# Fitting a nanobody to a DUF6514 protein

The surface this nanobody covers has three parts: a strand and its adjoining turn, a central loop, and a helix near the C-terminus that presents methionine and leucine side chains. It belongs to a DUF6514 family protein from Dysosmobacter.

The target sequence is: MEKSLAGIAWCKGNPVHYYLLTEELENELKLYGVSVSYLGETAQTRGLTLSYQGAMRLLDLLRRGTVTPVTACDVVMDWLLDQD

The starting nanobody is: QVQLQESGGGLVQPGGSLRLSCAASGSISSRYLVGWYRQAPGKQREPVAISDGGGSTRYAEPVKGRFTISRDNAQNKVYLQMNSLKPEDTAVYYCWLLDIRRSESSWGQGTQVTVSS

Backbone model:
């Protein structure tokens, strides 16, 4: 699994890092996820979507909202439900 | 844990079609990736088709244009329509689900597909 920095926001003077997670399956298929880190805490969701562009839009939404690890999973799950 | 049960496998002639069904014991909403894997004798289990909650689908190269995955979230079912079947499609086909929140996979028991004259 690869982890690449996709964005930074600032919360109370400290950086919040937003990462794209990439998993390769057999047959060159890829799954994308997100990871959020702040003050030594990390929350991540693996295997979120097949869409690179979808994952990057979610990462931008998390960054613009300055989402931190404490609420990240709930924000991601709400985002998934809005796709229904 | 969601339980999965496949059906629809069987013996078919080359060029034929089959539709596989997978019944899930629980809700299969956008919080789950769903798909089909297959395992031919002497080979590793491999992904064939995957569908995410946002409407994206991906197919392994050997099946593109011939296989179509679909899901019916209201009935908790996943389907694989297999057209223009070839002998190399002979395998046990497994329904697969990934619980995104828990990062946990669930697998069905498999259904045999045999493409032979």
């Amino acid at each position: 699994m690869e982890k690449s920095l996709a964005g930074i926001a600032w919360c109370k003077g400290n950086p919040v890092h937003y990462y794209l997670l990439t998993e390769e399956l057999e047959n060159e298929l890829k799954l994308y996820g997100v990871s959020v880190s702040y003050l030594g805490e990390t929350a991540q969701t693996r295997g979120l979507t097949l869409s690179y562009q979808g994952a990057m839009r979610l990462l931008d939404l998390l960054r613009r909202g300055t989402v931190t690890p404490v609420t990240a999973c709930d924000v991601v799950m709400d985002w998934l439900l809005d796709q229904d | 844990q969601v339980q999965l049960q496949e059906s629809g496998g069987g013996l078919v002639q080359p060029g034929g079609s089959l539709r596989l069904s997978c019944a899930a014991s629980g809700s299969i909403s956008s919080r789950y990736l769903v798909g089909w894997y297959r395992q031919a004798p002497g080979k590793q289990r491999e992904p064939v088709a995957i569908s995410d909650g946002g409407g994206s689908t991906r197919y392994a190269e050997p099946v593109k244009g011939r296989f179509t995955i679909s899901r019916d979230n209201a009935q908790n079912k996943v389907y694989l329509q297999m057209n223009s079947l070839k002998p190399e499609d002979t395998a046990v086909y497994y329904c697969w689900l990934l619980d995104i929140r828990r990062s946990e996979s669930s697998w069905g028991q498999g259904t045999q597909v045999t493409v032979s004259s």

All structures and outcomes here come from computational prediction, not from an assay. Residues are numbered sequentially along each chain, without an antibody numbering scheme.

At the outset, the binder's framework residues E46, P47 and A60 meet the turn around target N27. CDR2 holds T49 and L50 of the central loop, while CDR1 and CDR3 each reach both that loop and the helix. Every step makes one substitution in the working design, the best binder so far, and only an improvement is carried forward.

## The central loop and the end of the helix

Binder L98, in CDR3, rests against target G47. Does L98I reduce how well the binder holds on? Yes, the predicted hold is much reduced. I98 only grazes target L31, R46 and G47, and new contacts elsewhere do not compensate. Isoleucine branches closer to the backbone than leucine, a shape that probably fits poorly against this part of the loop.

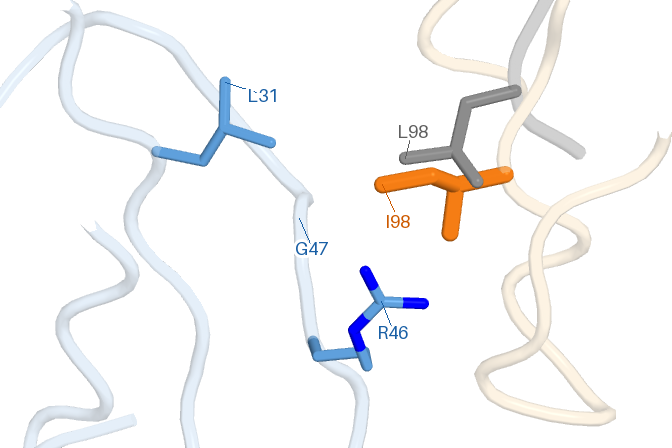
L98I beside target L31, R46 and G47, with the old side chain in gray, the new one in orange and target residues in blue. These views use one predicted model apiece and draw its polar contacts as dashes; the text goes by what most predictions agree on, which may be fewer bonds.

In CDR2, binder D52 lies against target T49 and L50, hydrogen bonding to T49 and to the backbone of L50. What happens to binding with D52M? It is predicted to get far weaker. The variant cannot be placed reliably on the target, so its contacts are unknown. Methionine cannot reproduce the carboxylate's hydrogen bonds, which likely anchor CDR2.

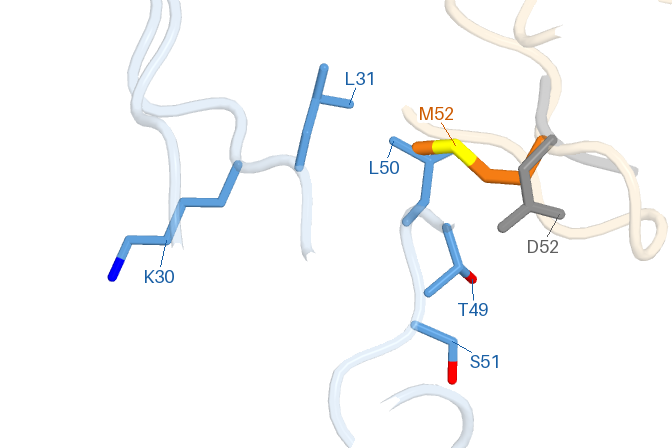
D52M, laid onto the earlier design's pose, with target K30, L31, T49, L50 and S51.

Binder S29, in CDR1, just brushes target D84. Does the nanobody bind better with S29A? No, modelled binding is worse. A29 has no consistent target contact, and binder R31 loses its packing against target L81. The serine hydroxyl may help shape CDR1 so that its neighbours reach the helix.

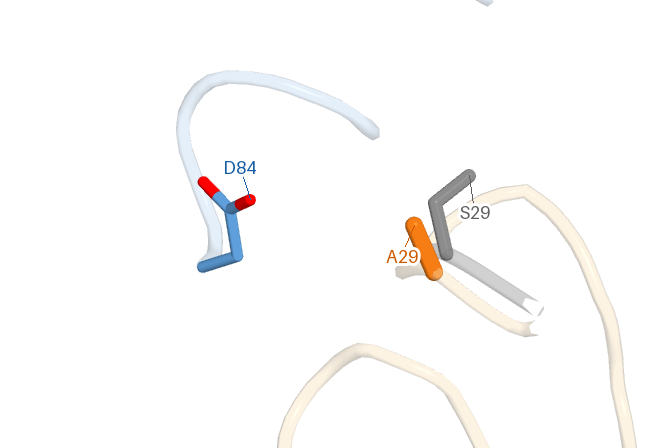
S29A with target D84.

Further along CDR1, binder L33 sits against target L31 and G47. Does L33A loosen the hold? Yes, the computed hold is far looser, and no dependable bound arrangement emerges. Alanine is probably too short to fill the space that leucine occupies between the target's strand and loop.

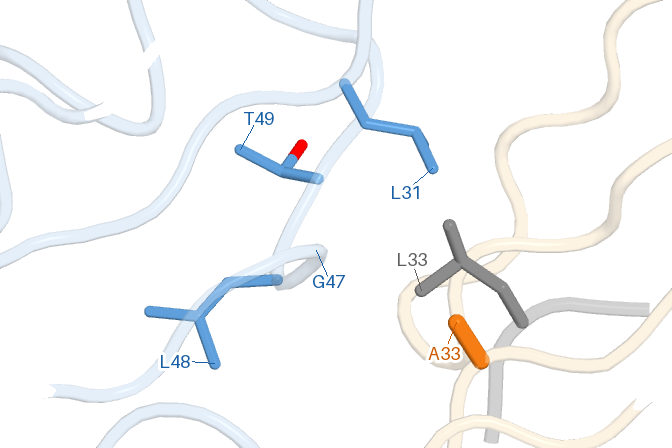
L33A with target L31, G47, L48 and T49.

## Around the rim of the interface

Binder S103, in CDR3, makes only glancing contact with target R46. What happens if we go with S103Q? Predicted binding improves, and Q103 joins the working design. Glutamine lies against R46 and hydrogen bonds to both its backbone and its side chain. The extra length seems to bring a polar group to partners that serine can hardly reach.

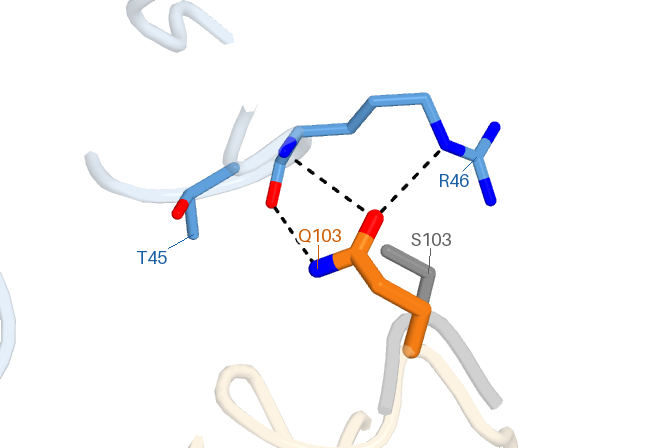
S103Q with target T45 and R46.

Binder Y59, in CDR2, lightly touches target L29. Is binding better with Y59F? No, the prediction is about the same, so tyrosine stays. F59 touches L29 just as lightly, although binder L33 loses its packing against target G47. The tyrosine hydroxyl appears to contribute little.

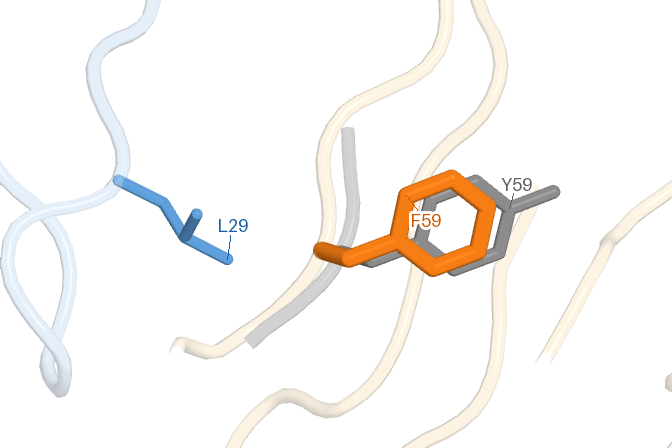
Y59F with target L29.

Binder G53, next to D52, skims target Q83. Does G53A weaken the binder's grip? Yes, the modelled grip is weaker. Alanine makes only faint contact with target L80 and Q83, which does not explain the loss. CDR2 may need glycine's backbone flexibility or its small size here.

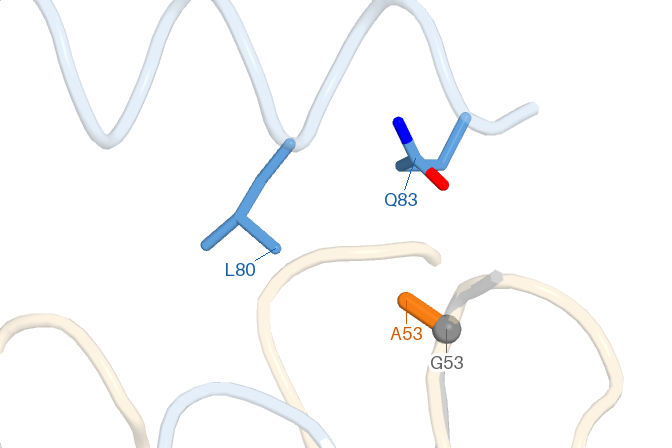
G53A with target L80 and Q83.

## Across the loop and the helix

Binder L33 still lies against target L31 and G47 in the working design. What does L33G do to binding? The computed binding gets much weaker, and the variant has no trustworthy placement. Together with the alanine result, this suggests that leucine's hydrophobic bulk is needed to seat the binder.

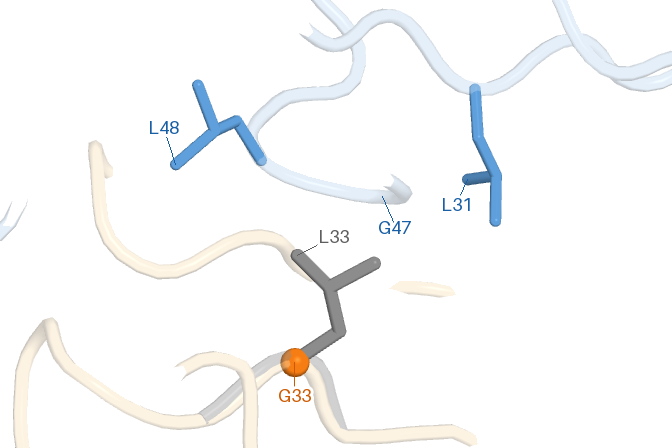
L33G, laid onto the earlier design's pose, with target L31, G47 and L48.

Binder R31, in CDR1, leans on M77 and L81 of the target helix. Does the nanobody bind better with R31F? Yes, it is predicted to bind better, and F31 is kept alongside Q103. The ring covers target L80 as well as M77 and L81, and binder Q103 gains packing against target T45. This hydrophobic patch probably suits an aromatic ring better than a flexible chain with a charged tip.

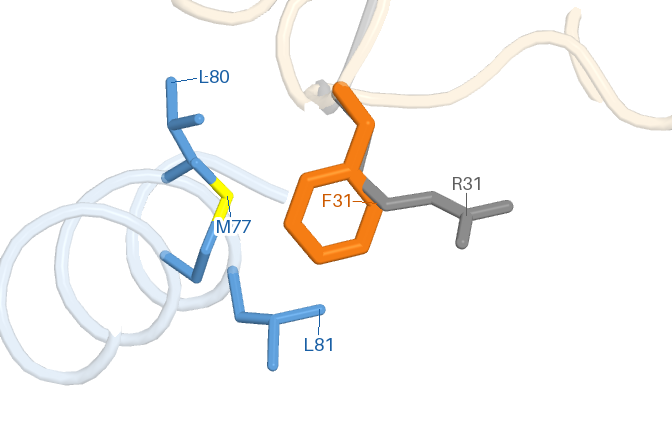
R31F with target M77, L80 and L81.

From CDR3, binder R101 also rests on target M77. Does R101W reduce the hold? Yes, the predicted hold falls sharply. Tryptophan spreads over target T45, C73, V76, M77 and L80, but binder L33 loses its packing against target G47, and binder E46 loses its hydrogen bond and packing with target N27. The large ring may shift the whole binder, gaining local contact at the expense of the wider fit.

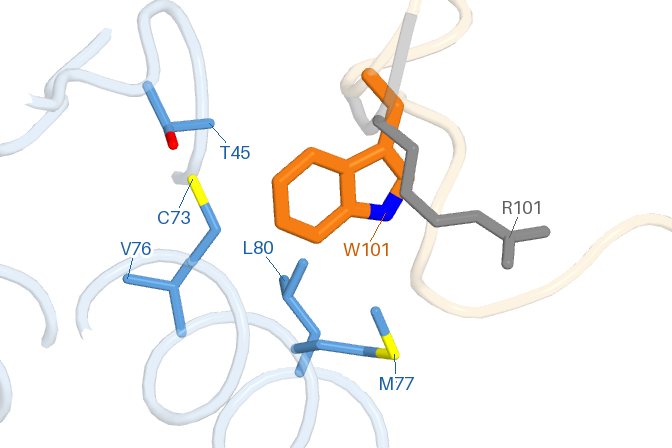
R101W with target T45, C73, V76, M77 and L80.

Binder G53 now grazes target Q83 and D84. What happens with G53L? Modelled binding gets far weaker. Leucine presses against target L80, while binder S30 loses its hydrogen bonds to target D84 and the L80 backbone. Since alanine also hurts, though less, a side chain here likely crowds the interface or strains CDR2.

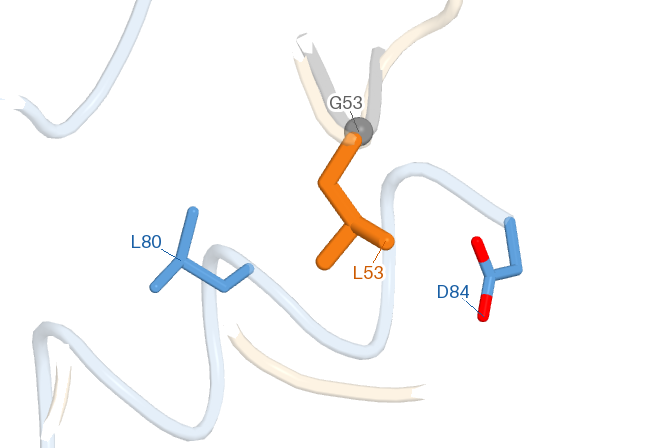
G53L with target L80 and D84.

## Where CDR3 meets the central loop

Binder I100 bridges target L48 in the loop and L80 in the helix. Is the target bound better with I100M? No, far worse in the prediction. The complex is too uncertain to read contacts from. A compact, branched side chain may wedge between the two leucines in a way that flexible methionine cannot.

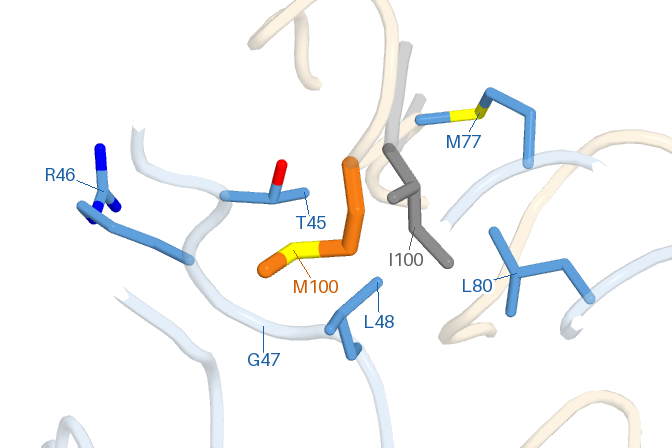
I100M, laid onto the earlier design's pose, with target T45, R46, G47, L48, M77 and L80.

Binder Q103 lies along target T45 and R46 and hydrogen bonds to the R46 backbone. Does Q103N loosen the hold? Yes, the computed hold is reduced. Asparagine still rests against R46 but loses the hydrogen bond and the T45 packing, and binder S56 no longer packs against target L50. The same amide on a shorter chain apparently lacks the reach, as serine does.

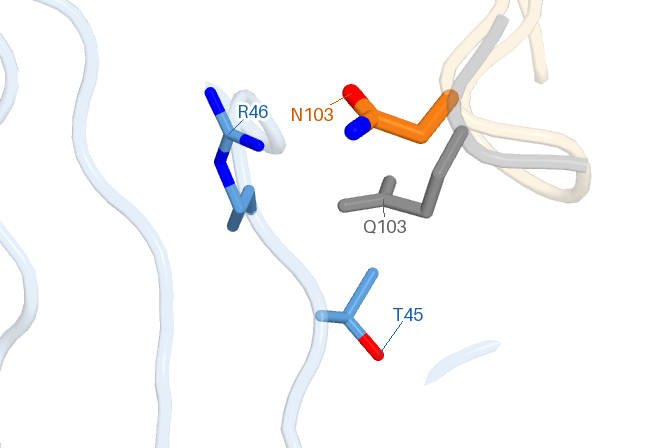
Q103N with target T45 and R46.

Binder L98 remains against target G47. What happens if we go with L98F? Predicted binding improves, and F98 enters the working design. The ring lies against both R46 and G47 of the target. Glycine leaves the backbone exposed, and a flat ring plausibly covers that stretch better than leucine or isoleucine can.

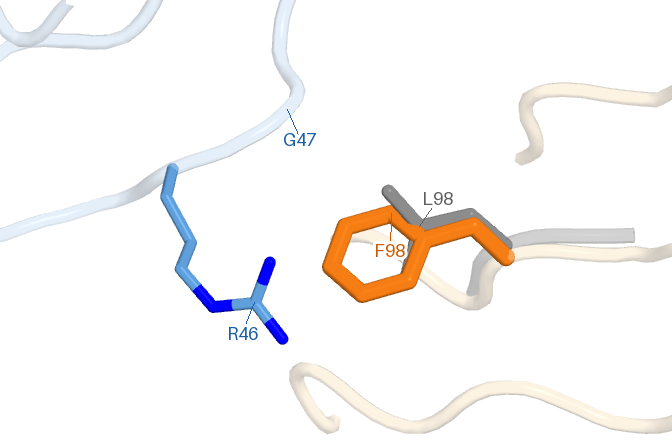
L98F with target R46 and G47.

Binder I100 still spans target L48 and L80. Does the nanobody bind better with I100L? No, modelled binding is worse. Leucine keeps both partners, but binder F98 loses its packing against target G47. Taken with methionine, this suggests that the position depends on isoleucine's particular shape as well as its hydrophobicity.

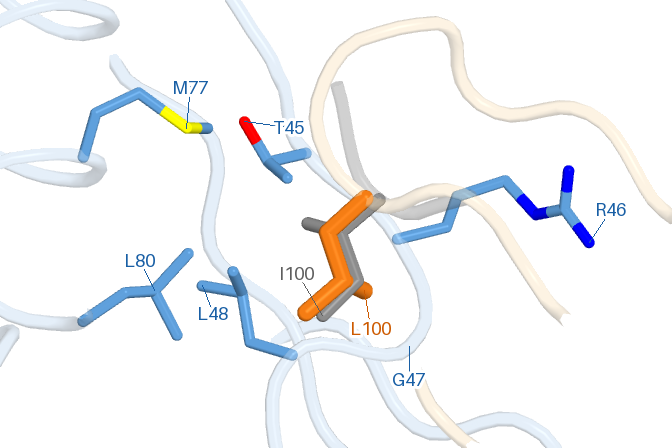
I100L with target T45, R46, G47, L48, M77 and L80.

## Along the flanks of the helix

Binder S30, hydrogen bonded to the target in the starting design, by now only brushes target L80, L81 and D84. Does S30G reduce the hold? No, the predicted hold is essentially unaffected, and serine stays. Glycine retains a faint contact with L80. With those hydrogen bonds already gone, there is probably little left to lose.

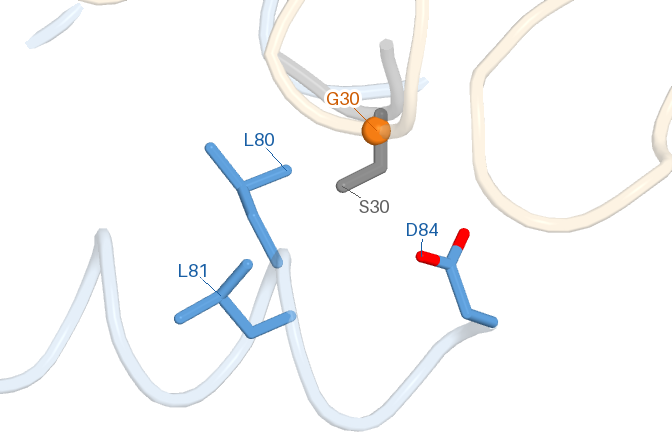
S30G with target L80, L81 and D84.

Binder R101 continues to lean on target M77. What happens to binding with R101I? Little changes in the prediction, so arginine remains. Isoleucine also rests against M77, which suggests that this contact comes from arginine's hydrocarbon portion and does not need its charge.

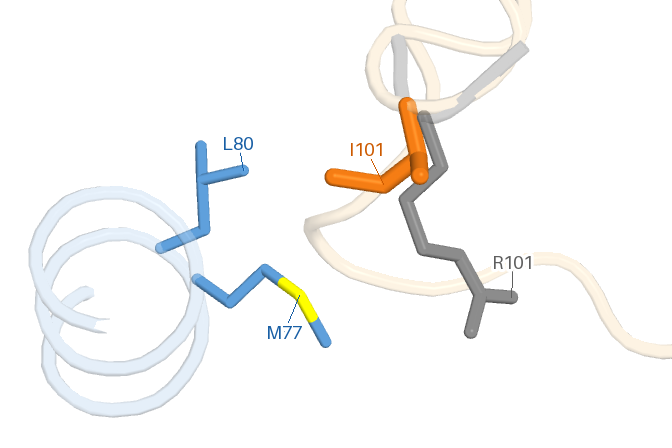
R101I with target M77 and L80.

## What this surface asks of a binder

The best design carries S103Q, R31F and L98F. It is predicted to bind far better than the starting nanobody, and its interface is modelled with confidence.

Its sequence is: QVQLQESGGGLVQPGGSLRLSCAASGSISSFYLVGWYRQAPGKQREPVAISDGGGSTRYAEPVKGRFTISRDNAQNKVYLQMNSLKPEDTAVYYCWLFDIRRQESSWGQGTQVTVSS

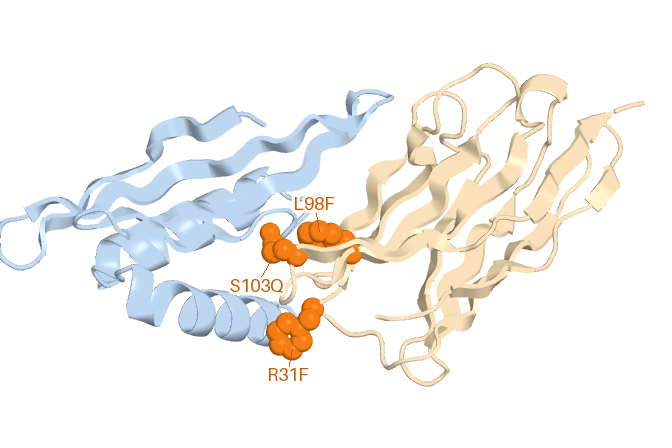
The whole final complex, with the target in pale blue, the binder in pale orange and the side chains that differ from the start as orange spheres.

The predictions favor a binder that covers both the central loop and the helix with closely fitting hydrophobic side chains. They prefer phenylalanine at binder position 31, over target M77, L80 and L81, and at 98, over target R46 and G47. They also favor leucine at 33, against target L31 and G47, and isoleucine at 100, between target L48 and L80.

Polar groups are favored at either end of the loop: aspartate at binder position 52 for target T49 and the L50 backbone, and glutamine at 103, long enough to reach the target's R46 backbone. The framework contacts near target N27 and the CDR2 packing around target L50 persist in the final model, though binder E46, P47, I50, S56, R58 and A60 are never varied.

The predictions argue against shrinking binder residue 33 or 103, adding a side chain at 53, removing the polar group at 29 or 52, and placing tryptophan at 101. They tolerate glycine at 30, phenylalanine at 59 and isoleucine at 101, without gain. Leucine and isoleucine are not interchangeable at 98 or 100, and added bulk is best avoided wherever it displaces contacts elsewhere in the modelled interface.